The target is a carrier domain-containing protein: MTAGTEARSALRGRVAELVSGATDGELTGTELLADGGSLTALGVTSLAFLRLIDTVEEEFGIILDLDGPFRFLDDLDGLVDHIAELTGDGEDHG

The starting binder is an antibody Fv: VH: QVQLVQSGAEVKKPGASVKVSCKASGYNVTDFSIHWVRQAPGQGLEWMGRIGRHDSDRKYAPRLQDRVTMTRDTSTSTVYMELSSLRSEDTAVYYCARSPIFEGVGLAYWGQGTTVTVSS VL: DVVMTQSPLSLPVTLGQPASISCKSSQSLVDSYGYSHLNWFQQRPGQSPRRLIYEASNRDSGVPDRFSGSGSGTDFTLKISRVEAEDVGVYYCMQNRESPNTFGQGTRLEIK

Structure prediction before any mutation:
Amino acid sequence: MTAGTEARSALRGRVAELVSGATDGELTGTELLADGGSLTALGVTSLAFLRLIDTVEEEFGIILDLDGPFRFLDDLDGLVDHIAELTGDGEDHG
Amino acid sequence: QVQLVQSGAEVKKPGASVKVSCKASGYNVTDFSIHWVRQAPGQGLEWMGRIGRHDSDRKYAPRLQDRVTMTRDTSTSTVYMELSSLRSEDTAVYYCARSPIFEGVGLAYWGQGTTVTVSS
Amino acid sequence: DVVMTQSPLSLPVTLGQPASISCKSSQSLVDSYGYSHLNWFQQRPGQSPRRLIYEASNRDSGVPDRFSGSGSGTDFTLKISRVEAEDVGVYYCMQNRESPNTFGQGTRLEIK
Repeated sequence: MTAGTEARSALRGRVAELVSGATDGELTGTELLADGGSLTALGVTSLAFLRLIDTVEEEFGIILDLDGPFRFLDDLDGLVDHIAELTGDGEDHG
Repeated sequence: QVQLVQSGAEVKKPGASVKVSCKASGYNVTDFSIHWVRQAPGQGLEWMGRIGRHDSDRKYAPRLQDRVTMTRDTSTSTVYMELSSLRSEDTAVYYCARSPIFEGVGLAYWGQGTTVTVSS
Repeated sequence: DVVMTQSPLSLPVTLGQPASISCKSSQSLVDSYGYSHLNWFQQRPGQSPRRLIYEASNRDSGVPDRFSGSGSGTDFTLKISRVEAEDVGVYYCMQNRESPNTFGQGTRLEIK
């Protein structure tokens, strides 16, 4: 297992926790990690998505652009990939 | 329900400024971008710009960027569009519009429009 | 700026017959996820525009299923399977892939 794969798995776990929290626990982190399907189909509401957006921006120090490609909110892995893209060199202290 | 209610009609002289308001209900005005689109009489739609969720996130159409300013007042849930140095060709209906989160990016919710007439 | 070209600009249609409107963009509207940022709007006389279709082919909630969108990249079509009297108005395509967002010229649909 490479360092990049371990970092992504850790990020995926953290993001699943944030999604679960945004739903007030109606979806568990375990369900999200096992079933990478559509967040809307899993029951995430518009209100939960607003909470999720705020939580992700605060947690990772990023701004999510809702006027650009919004497909990163379609499922867990899309969100994880988008966060990784926006934070990819955050630990690069050159 | 998402509702966007705009200020009333305006009549202006060339060289003046106009400030049109767009009051949002059913959501926090800072949660989404508000776009402005205008339509001259008998003409098509022209995108003017948007103000995003963050104060640093403003984009204006290049044709208008020297004359347009978009601002927001979170205490009244209202967005403003101000157009300065008015000309007769600025006579139009001005619409505010908002994208939804999950029915695709685009202008799904529209205000009722504000008629601005510029005449000498 | 991305130029959006509609055809026809005037579309007289007999009630109950199909209608088709073309929209072409001067550059691809496809994002990195494979979705085309093309929207269709209807503006009935005296009303604000109403979005019908987003991402080329997805109908908005409450839009009748006689409306359908198709196409990808640069070539897009809005179809009405059977025109009804309430469909009278002007139809616009709009791209929101690039800033500034840009509209087609509009297609005026009339019952003949």

Residues are numbered sequentially along each chain. H: and L: mark the binder's heavy and light chains, and target residues have no prefix. Every structure and effect described here comes from computational prediction, not measurement.

The site is a target loop, Ile63 to Phe70, and its neighbouring helices. In the starting design, our first template, H:Ser33 and H:His35 hydrogen-bond to Asp67, and H:Arg50 forms a salt bridge with it. H:Arg53 pairs with Asp54 and Glu57, while H:Phe32, H:Phe102 and H:Val105 cover hydrophobic residues including Phe49, Leu50, Leu66 and Phe70. The light chain meets Pro69 and Arg71.

## Design 1: Heavy-chain rim

H:D31S/H:H54S is expected to be a weaker binder than the template. H:Asp31 has no consistent target contact, and H:His54 only grazes Glu57. The serine variant cannot be placed reliably on the target, and these sparse contacts do not explain why.

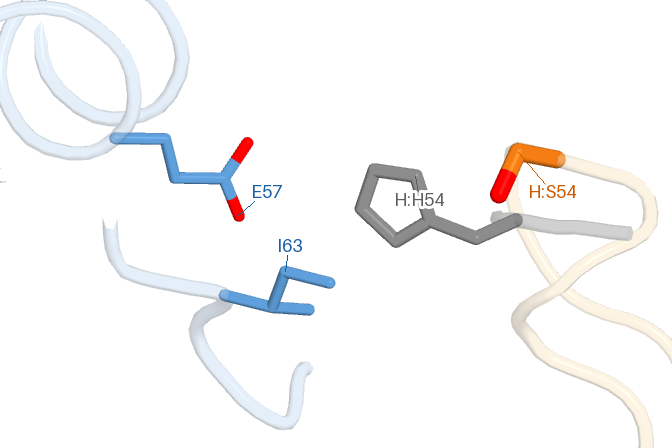
H:H54S beside Glu57 and Ile63, with the old side chain gray, the new one orange and target residues blue. These views use one predicted model apiece and draw its polar contacts as dashes; some don't hold up in repeat predictions, and the text doesn't count them.

## Design 2: Larger rings

H:S33H/L:Y35W gives a predicted weaker binder. H:Ser33 hydrogen-bonds to Asp67, and L:Tyr35 lies against Arg71. Histidine may be too bulky where a small hydroxyl fits, but there is no dependable complex in which to inspect either new ring.

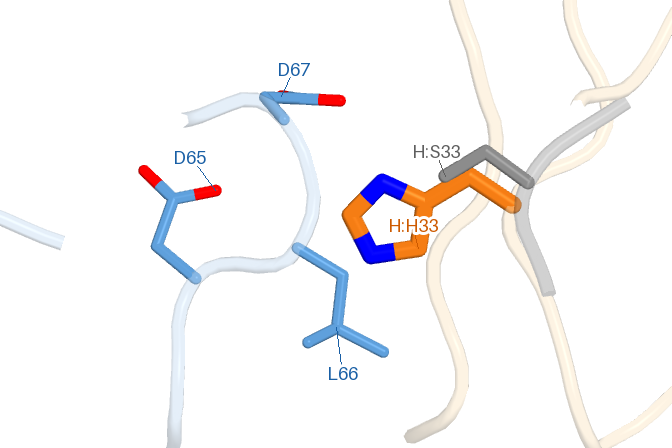
H:S33H near target Asp65, Leu66 and Asp67.

## Design 3: The CDR-L1 tyrosines

With L:Y33M/L:Y35E, we expect a weaker binder. Both tyrosines rest against Arg71, and aromatic faces suit arginine's flat, charged end. Glutamate could in principle pair with that charge, but the binding arrangement becomes uncertain, suggesting that charge alone does not substitute for the rings.

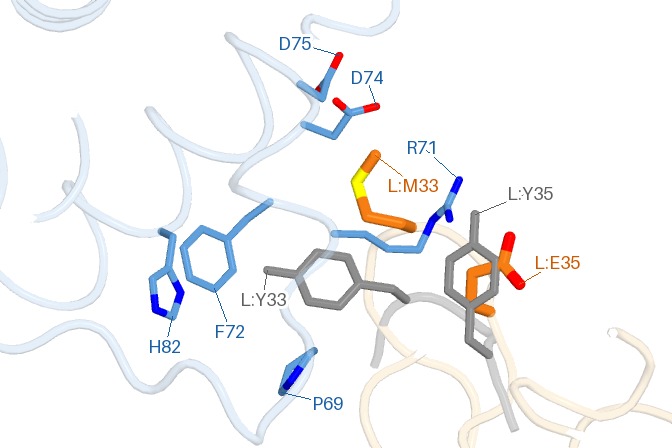
L:Y33M/L:Y35E with target Pro69, Arg71, Phe72 and Asp75.

## Design 4: Phenylalanine in and out

H:H54F/H:F102E is expected to bind more weakly. H:His54 makes only glancing contact with Glu57, whereas H:Phe102 sits against Ser46 and Phe49. A carboxylate beside Phe49 may be costly to strip of water, although the prediction leaves the new contacts unresolved.

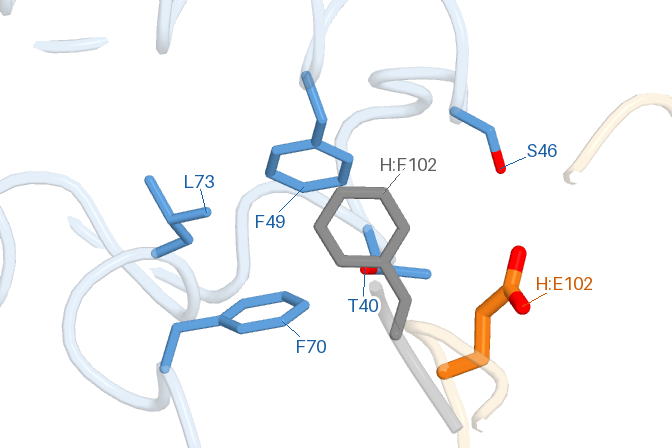
H:F102E near target Ser46, Phe49 and Phe70.

## Design 5: Shorter side chains

The prediction for H:R53G/H:F102S is a weaker binder. Glycine removes the charge that pairs with Asp54 and Glu57, and serine removes the ring lying on Ser46 and Phe49. Either loss could explain why no convincing complex emerges.

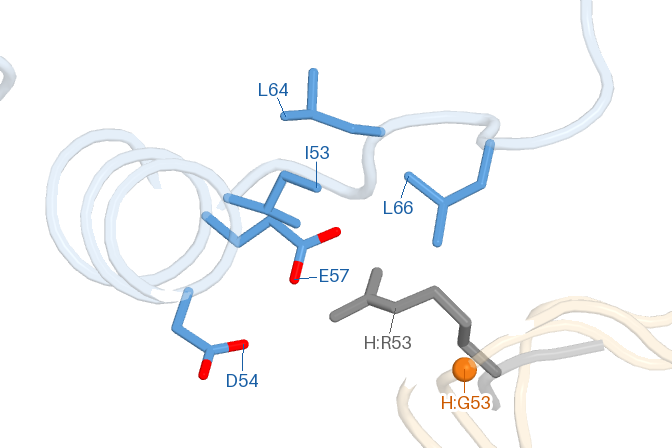
H:R53G beside target Asp54, Glu57 and Leu64.

## Design 6: Threonine and valine

H:T30S/H:V105F yields an expected weaker binder. H:Thr30 has no regular partner on the target, but H:Val105 fits against Asp67 and Phe70. Phenylalanine may crowd that loop, though the variant's placement is too uncertain to show it.

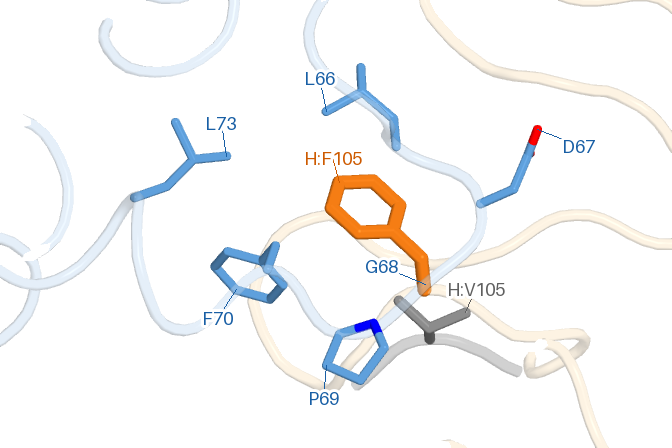
H:V105F along the target loop from Leu66 to Phe70.

## Design 7: Arginine and tyrosine

For H:R53F/L:Y35T, predicted binding is weaker. Phenylalanine cannot reproduce the salt bridges from H:Arg53 to Asp54 and Glu57, and threonine offers Arg71 less surface than L:Tyr35. Both are plausible costs, with no trustworthy structure to distinguish them.

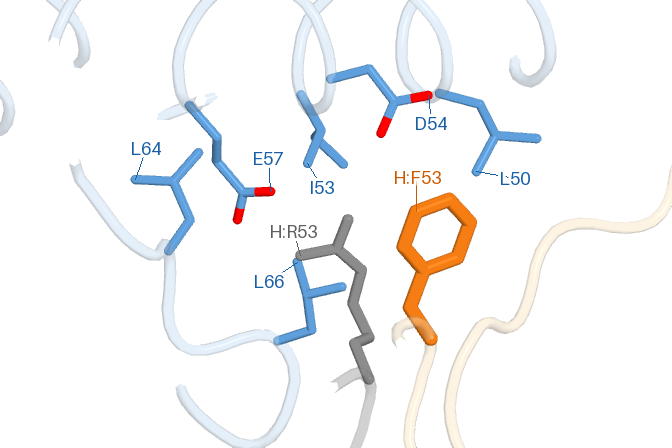
H:R53F near target Ile53, Asp54 and Glu57.

## Design 8: Within CDR-H3

H:F102Q/H:G104I is expected to be a weaker binder. A polar amide replaces the ring touching Ser46 and Phe49. H:Gly104 makes no lasting contact, but isoleucine could restrict the shape of its loop. The model does not settle on how this variant sits.

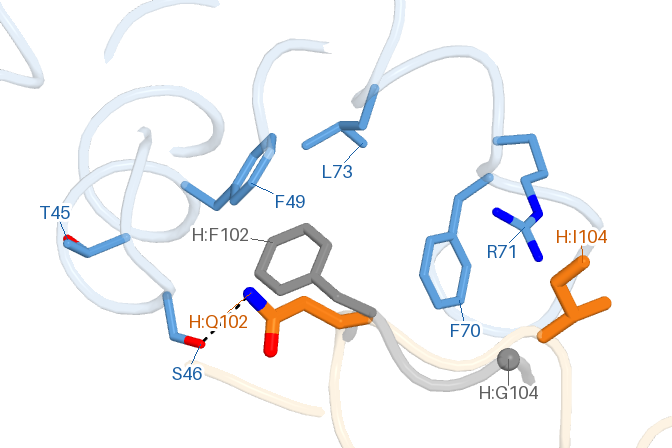
H:F102Q/H:G104I with target Ser46, Phe49, Phe70 and Arg71.

## Design 9: A pair of valines

From H:S33V/H:I101V we expect a weaker binder. Valine lacks the hydroxyl that H:Ser33 offers Asp67, while H:Ile101 only brushes Leu50 and Phe70. The missing hydrogen bond seems the likelier cause, but the new interface is poorly defined.

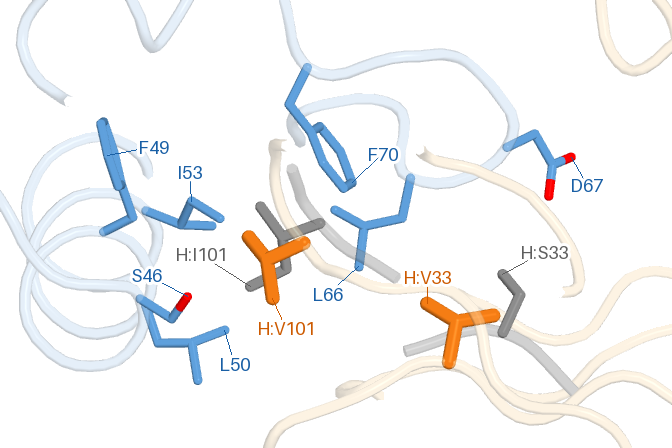
H:S33V/H:I101V near target Leu50, Leu66, Asp67 and Phe70.

## Design 10: CDR-L1 and CDR-L3

L:H37L/L:N101Q is expected to be a far stronger binder. L:His37 touches Pro69, and leucine covers Gly68 as well. L:Asn101 has no consistent contact, but glutamine, one methylene longer, hydrogen-bonds to the Asp67 backbone. L:Asn96 also gains a hydrogen bond to that backbone.

Longer polar reach and nonpolar packing against proline may both help, and their shares cannot be separated. This design becomes the template.

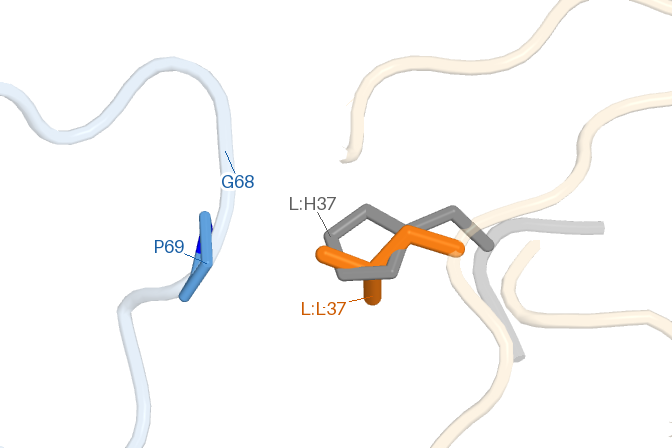
L:H37L beside target Gly68 and Pro69.

## Design 11: Branched side chains

L:Y35V/L:N96I gives a much weaker predicted binder than the new template. Valine still touches Arg71, but isoleucine only grazes Asp67 and cannot supply asparagine's hydrogen bond. L:Gln101 also loses its bond to the Asp67 backbone, L:Leu37 leaves Gly68, and L:Arg97 leaves Pro69. This suggests that L:Asn96 helps position the light chain on the loop. The template stays.

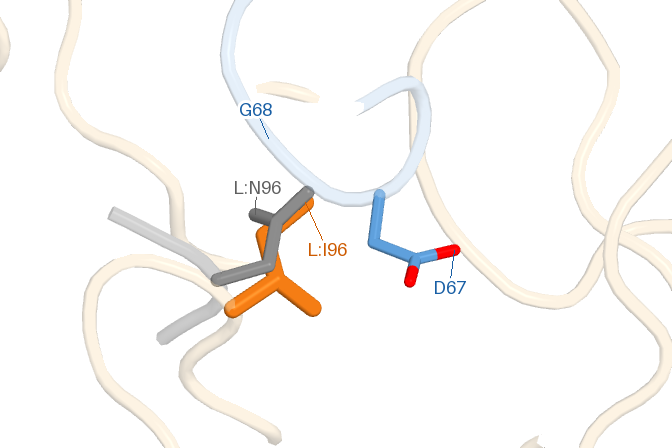
L:N96I near target Asp67 and Gly68.

## Design 12: Proline and arginine

With H:P100G/L:R97F, the expectation is a stronger binder. Phenylalanine keeps the contact that L:Arg97 makes with Pro69, and aromatic rings often pair well with proline. Neither H:Pro100 nor its glycine replacement steadily touches the target, so any effect there probably comes through loop shape. H:Asp31 now meets Leu50, while H:Val105 loses Asp67. Both replacements join the template.

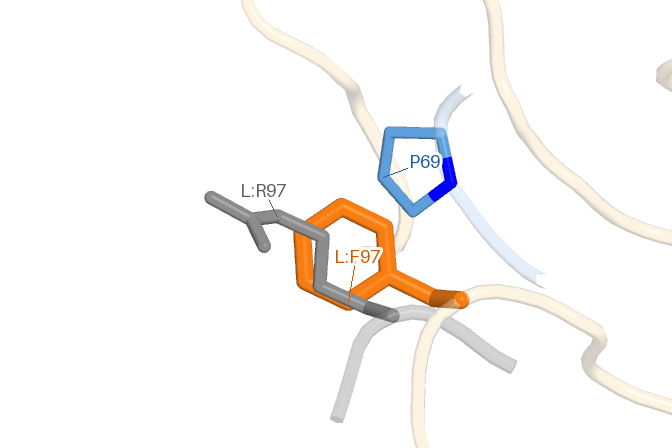
L:R97F beside target Pro69.

## Design 13: Serine and glutamate

H:S99H/L:E55A is expected to be a far weaker binder. H:Ser99 lies just within reach of Asp67, where histidine may not fit, and alanine removes the salt bridge from L:Glu55 to Arg71. No reliable complex is predicted, and either replacement could be responsible. Neither is kept.

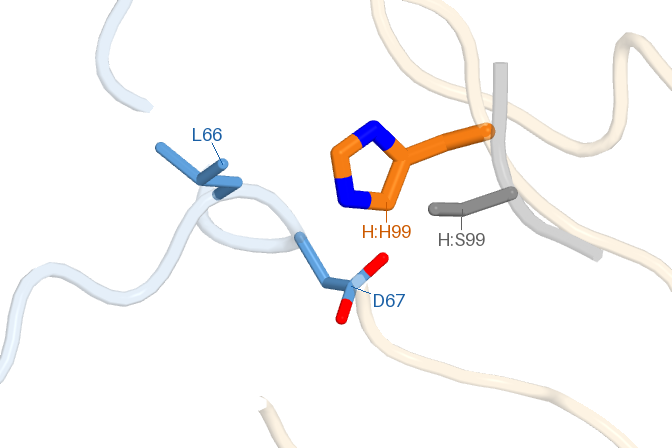
H:S99H near target Leu66 and Asp67.

## Design 14: Moving a ring along CDR-H3

Predicted binding is much weaker for H:F102A/H:V105F. Alanine retains the contact with Phe49, touches Ser46 and hydrogen-bonds to it through the binder's backbone. H:Phe105 meets Leu66, whereas valine rests on Phe70. Elsewhere, H:Ile101 gains Phe49, H:Glu103 bonds to Ser46, and L:Tyr33 bonds to the Gly78 backbone.

These gains do not explain the result, and may reflect a shifted interface that fits less well. The template is unchanged.

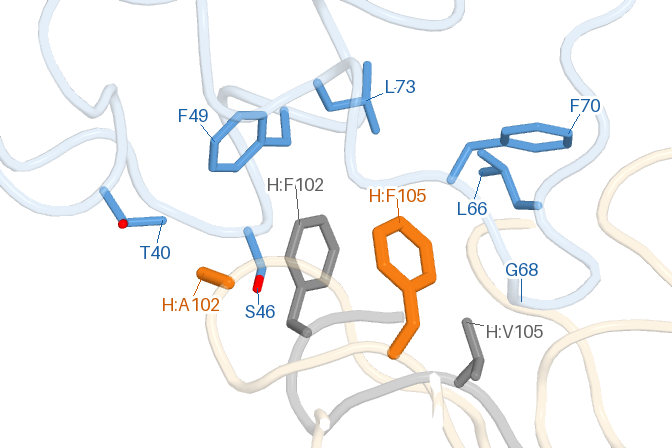
H:F102A/H:V105F with target Ser46, Phe49, Leu66 and Phe70.

## Design 15: Aspartate and serine

H:D57L/H:S99G makes an expected stronger binder. H:Asp57 touches Ile63, and leucine extends that contact to Asp65, plausibly suiting the hydrophobic Ile63 while removing a negative charge near an acid. H:Gly99, like serine, only brushes Asp67.

There are trade-offs. H:Arg53 gains a hydrogen bond to the Leu64 backbone but loses its salt bridge with Asp54, H:Lys59 loses its bridge with Asp65, and H:Asp31 approaches the like-charged Asp54. Both replacements are carried into the template.

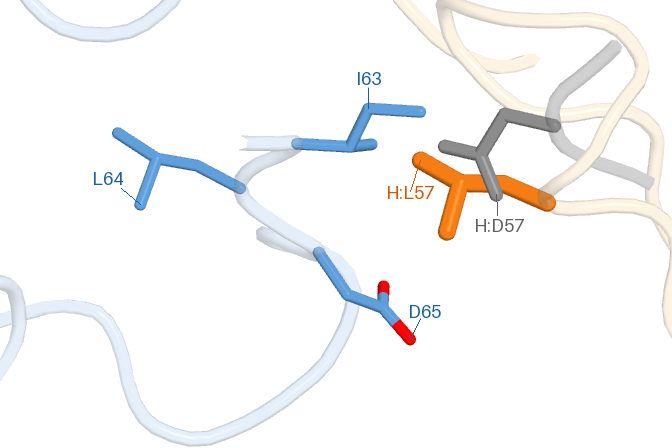
H:D57L beside target Ile63, Leu64 and Asp65.

## Design 16: Methionine and tryptophan

H:F102M/L:Y35W is expected to be a weaker binder. In this template, H:Phe102 contacts Phe49, Phe70, Arg71 and Asp74. Methionine keeps all but Arg71, while L:Trp35 touches Arg71 as tyrosine does. H:Ile101 loses Phe70, L:Glu55 gains it, and H:Arg53 returns from Leu64 to Asp54. Side-chain shape may matter here beyond hydrophobicity, and neither replacement is kept.

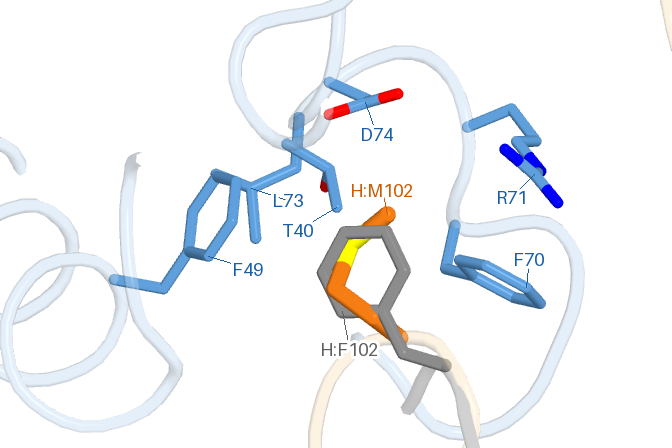
H:F102M near target Phe49, Phe70, Arg71 and Asp74.

## Design 17: Serine and isoleucine

H:S56R/H:I101F is expected to bind about as well as the template. Arginine rests on Ile63, which serine only grazes. Phenylalanine keeps the contacts of H:Ile101 with Leu66 and Phe70 and adds Ile53 and Leu73. H:Phe102 gains Thr40, and H:Arg53 trades the Leu64 backbone for Asp54. The contacts do not explain why broader packing brings no predicted gain, and the template stays.

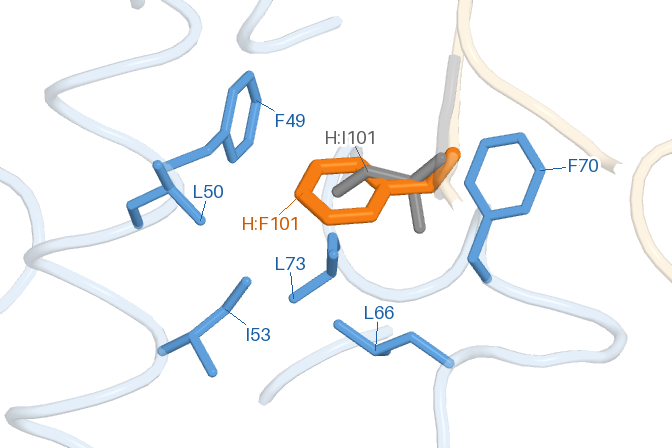
H:I101F among target Ile53, Leu66, Phe70 and Leu73.

## The resulting binder

Design 15 is the best overall and is expected to be a far stronger binder than the start, with a confidently predicted interface. It carries H:D57L/H:S99G/H:P100G and L:H37L/L:R97F/L:N101Q.

Its sequence is: VH: QVQLVQSGAEVKKPGASVKVSCKASGYNVTDFSIHWVRQAPGQGLEWMGRIGRHDSLRKYAPRLQDRVTMTRDTSTSTVYMELSSLRSEDTAVYYCARGGIFEGVGLAYWGQGTTVTVSS VL: DVVMTQSPLSLPVTLGQPASISCKSSQSLVDSYGYSLLNWFQQRPGQSPRRLIYEASNRDSGVPDRFSGSGSGTDFTLKISRVEAEDVGVYYCMQNFESPQTFGQGTRLEIK

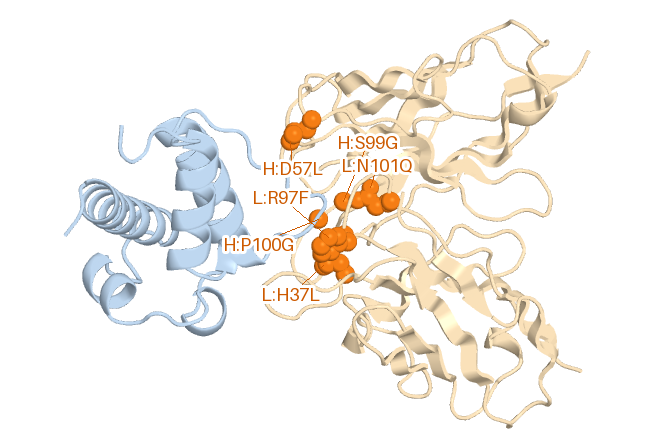
The whole final complex, with the target pale blue, the binder pale orange and side chains that differ from the start as orange spheres.

## What the predictions favor

The predictions favor polar partners around target Asp67: a small hydroxyl at H:Ser33, a hydrogen-bonding ring at H:His35, a positive charge at H:Arg50, and an amide at L:Gln101 long enough to reach the backbone. Beside them, nonpolar L:Leu37 and aromatic L:Phe97 cover Pro69.

Around this centre, they favor positive H:Arg53 facing Glu57, nonpolar H:Leu57 on Ile63, and L:Tyr33, L:Tyr35 and acidic L:Glu55 around Arg71. The Phe49, Leu66 and Phe70 patch suits hydrophobic H:Ile101, aromatic H:Phe102 and compact H:Val105, with glycines accommodated at H:99 and H:100.

They argue against removing hydrogen-bonding groups at H:33 or L:96, adding bulk at H:33, H:99 or H:105, neutralizing H:Arg53 or L:Glu55, and replacing H:Phe102 or L:Tyr35. Because every design changes a pair of residues, each single-position preference remains an inference.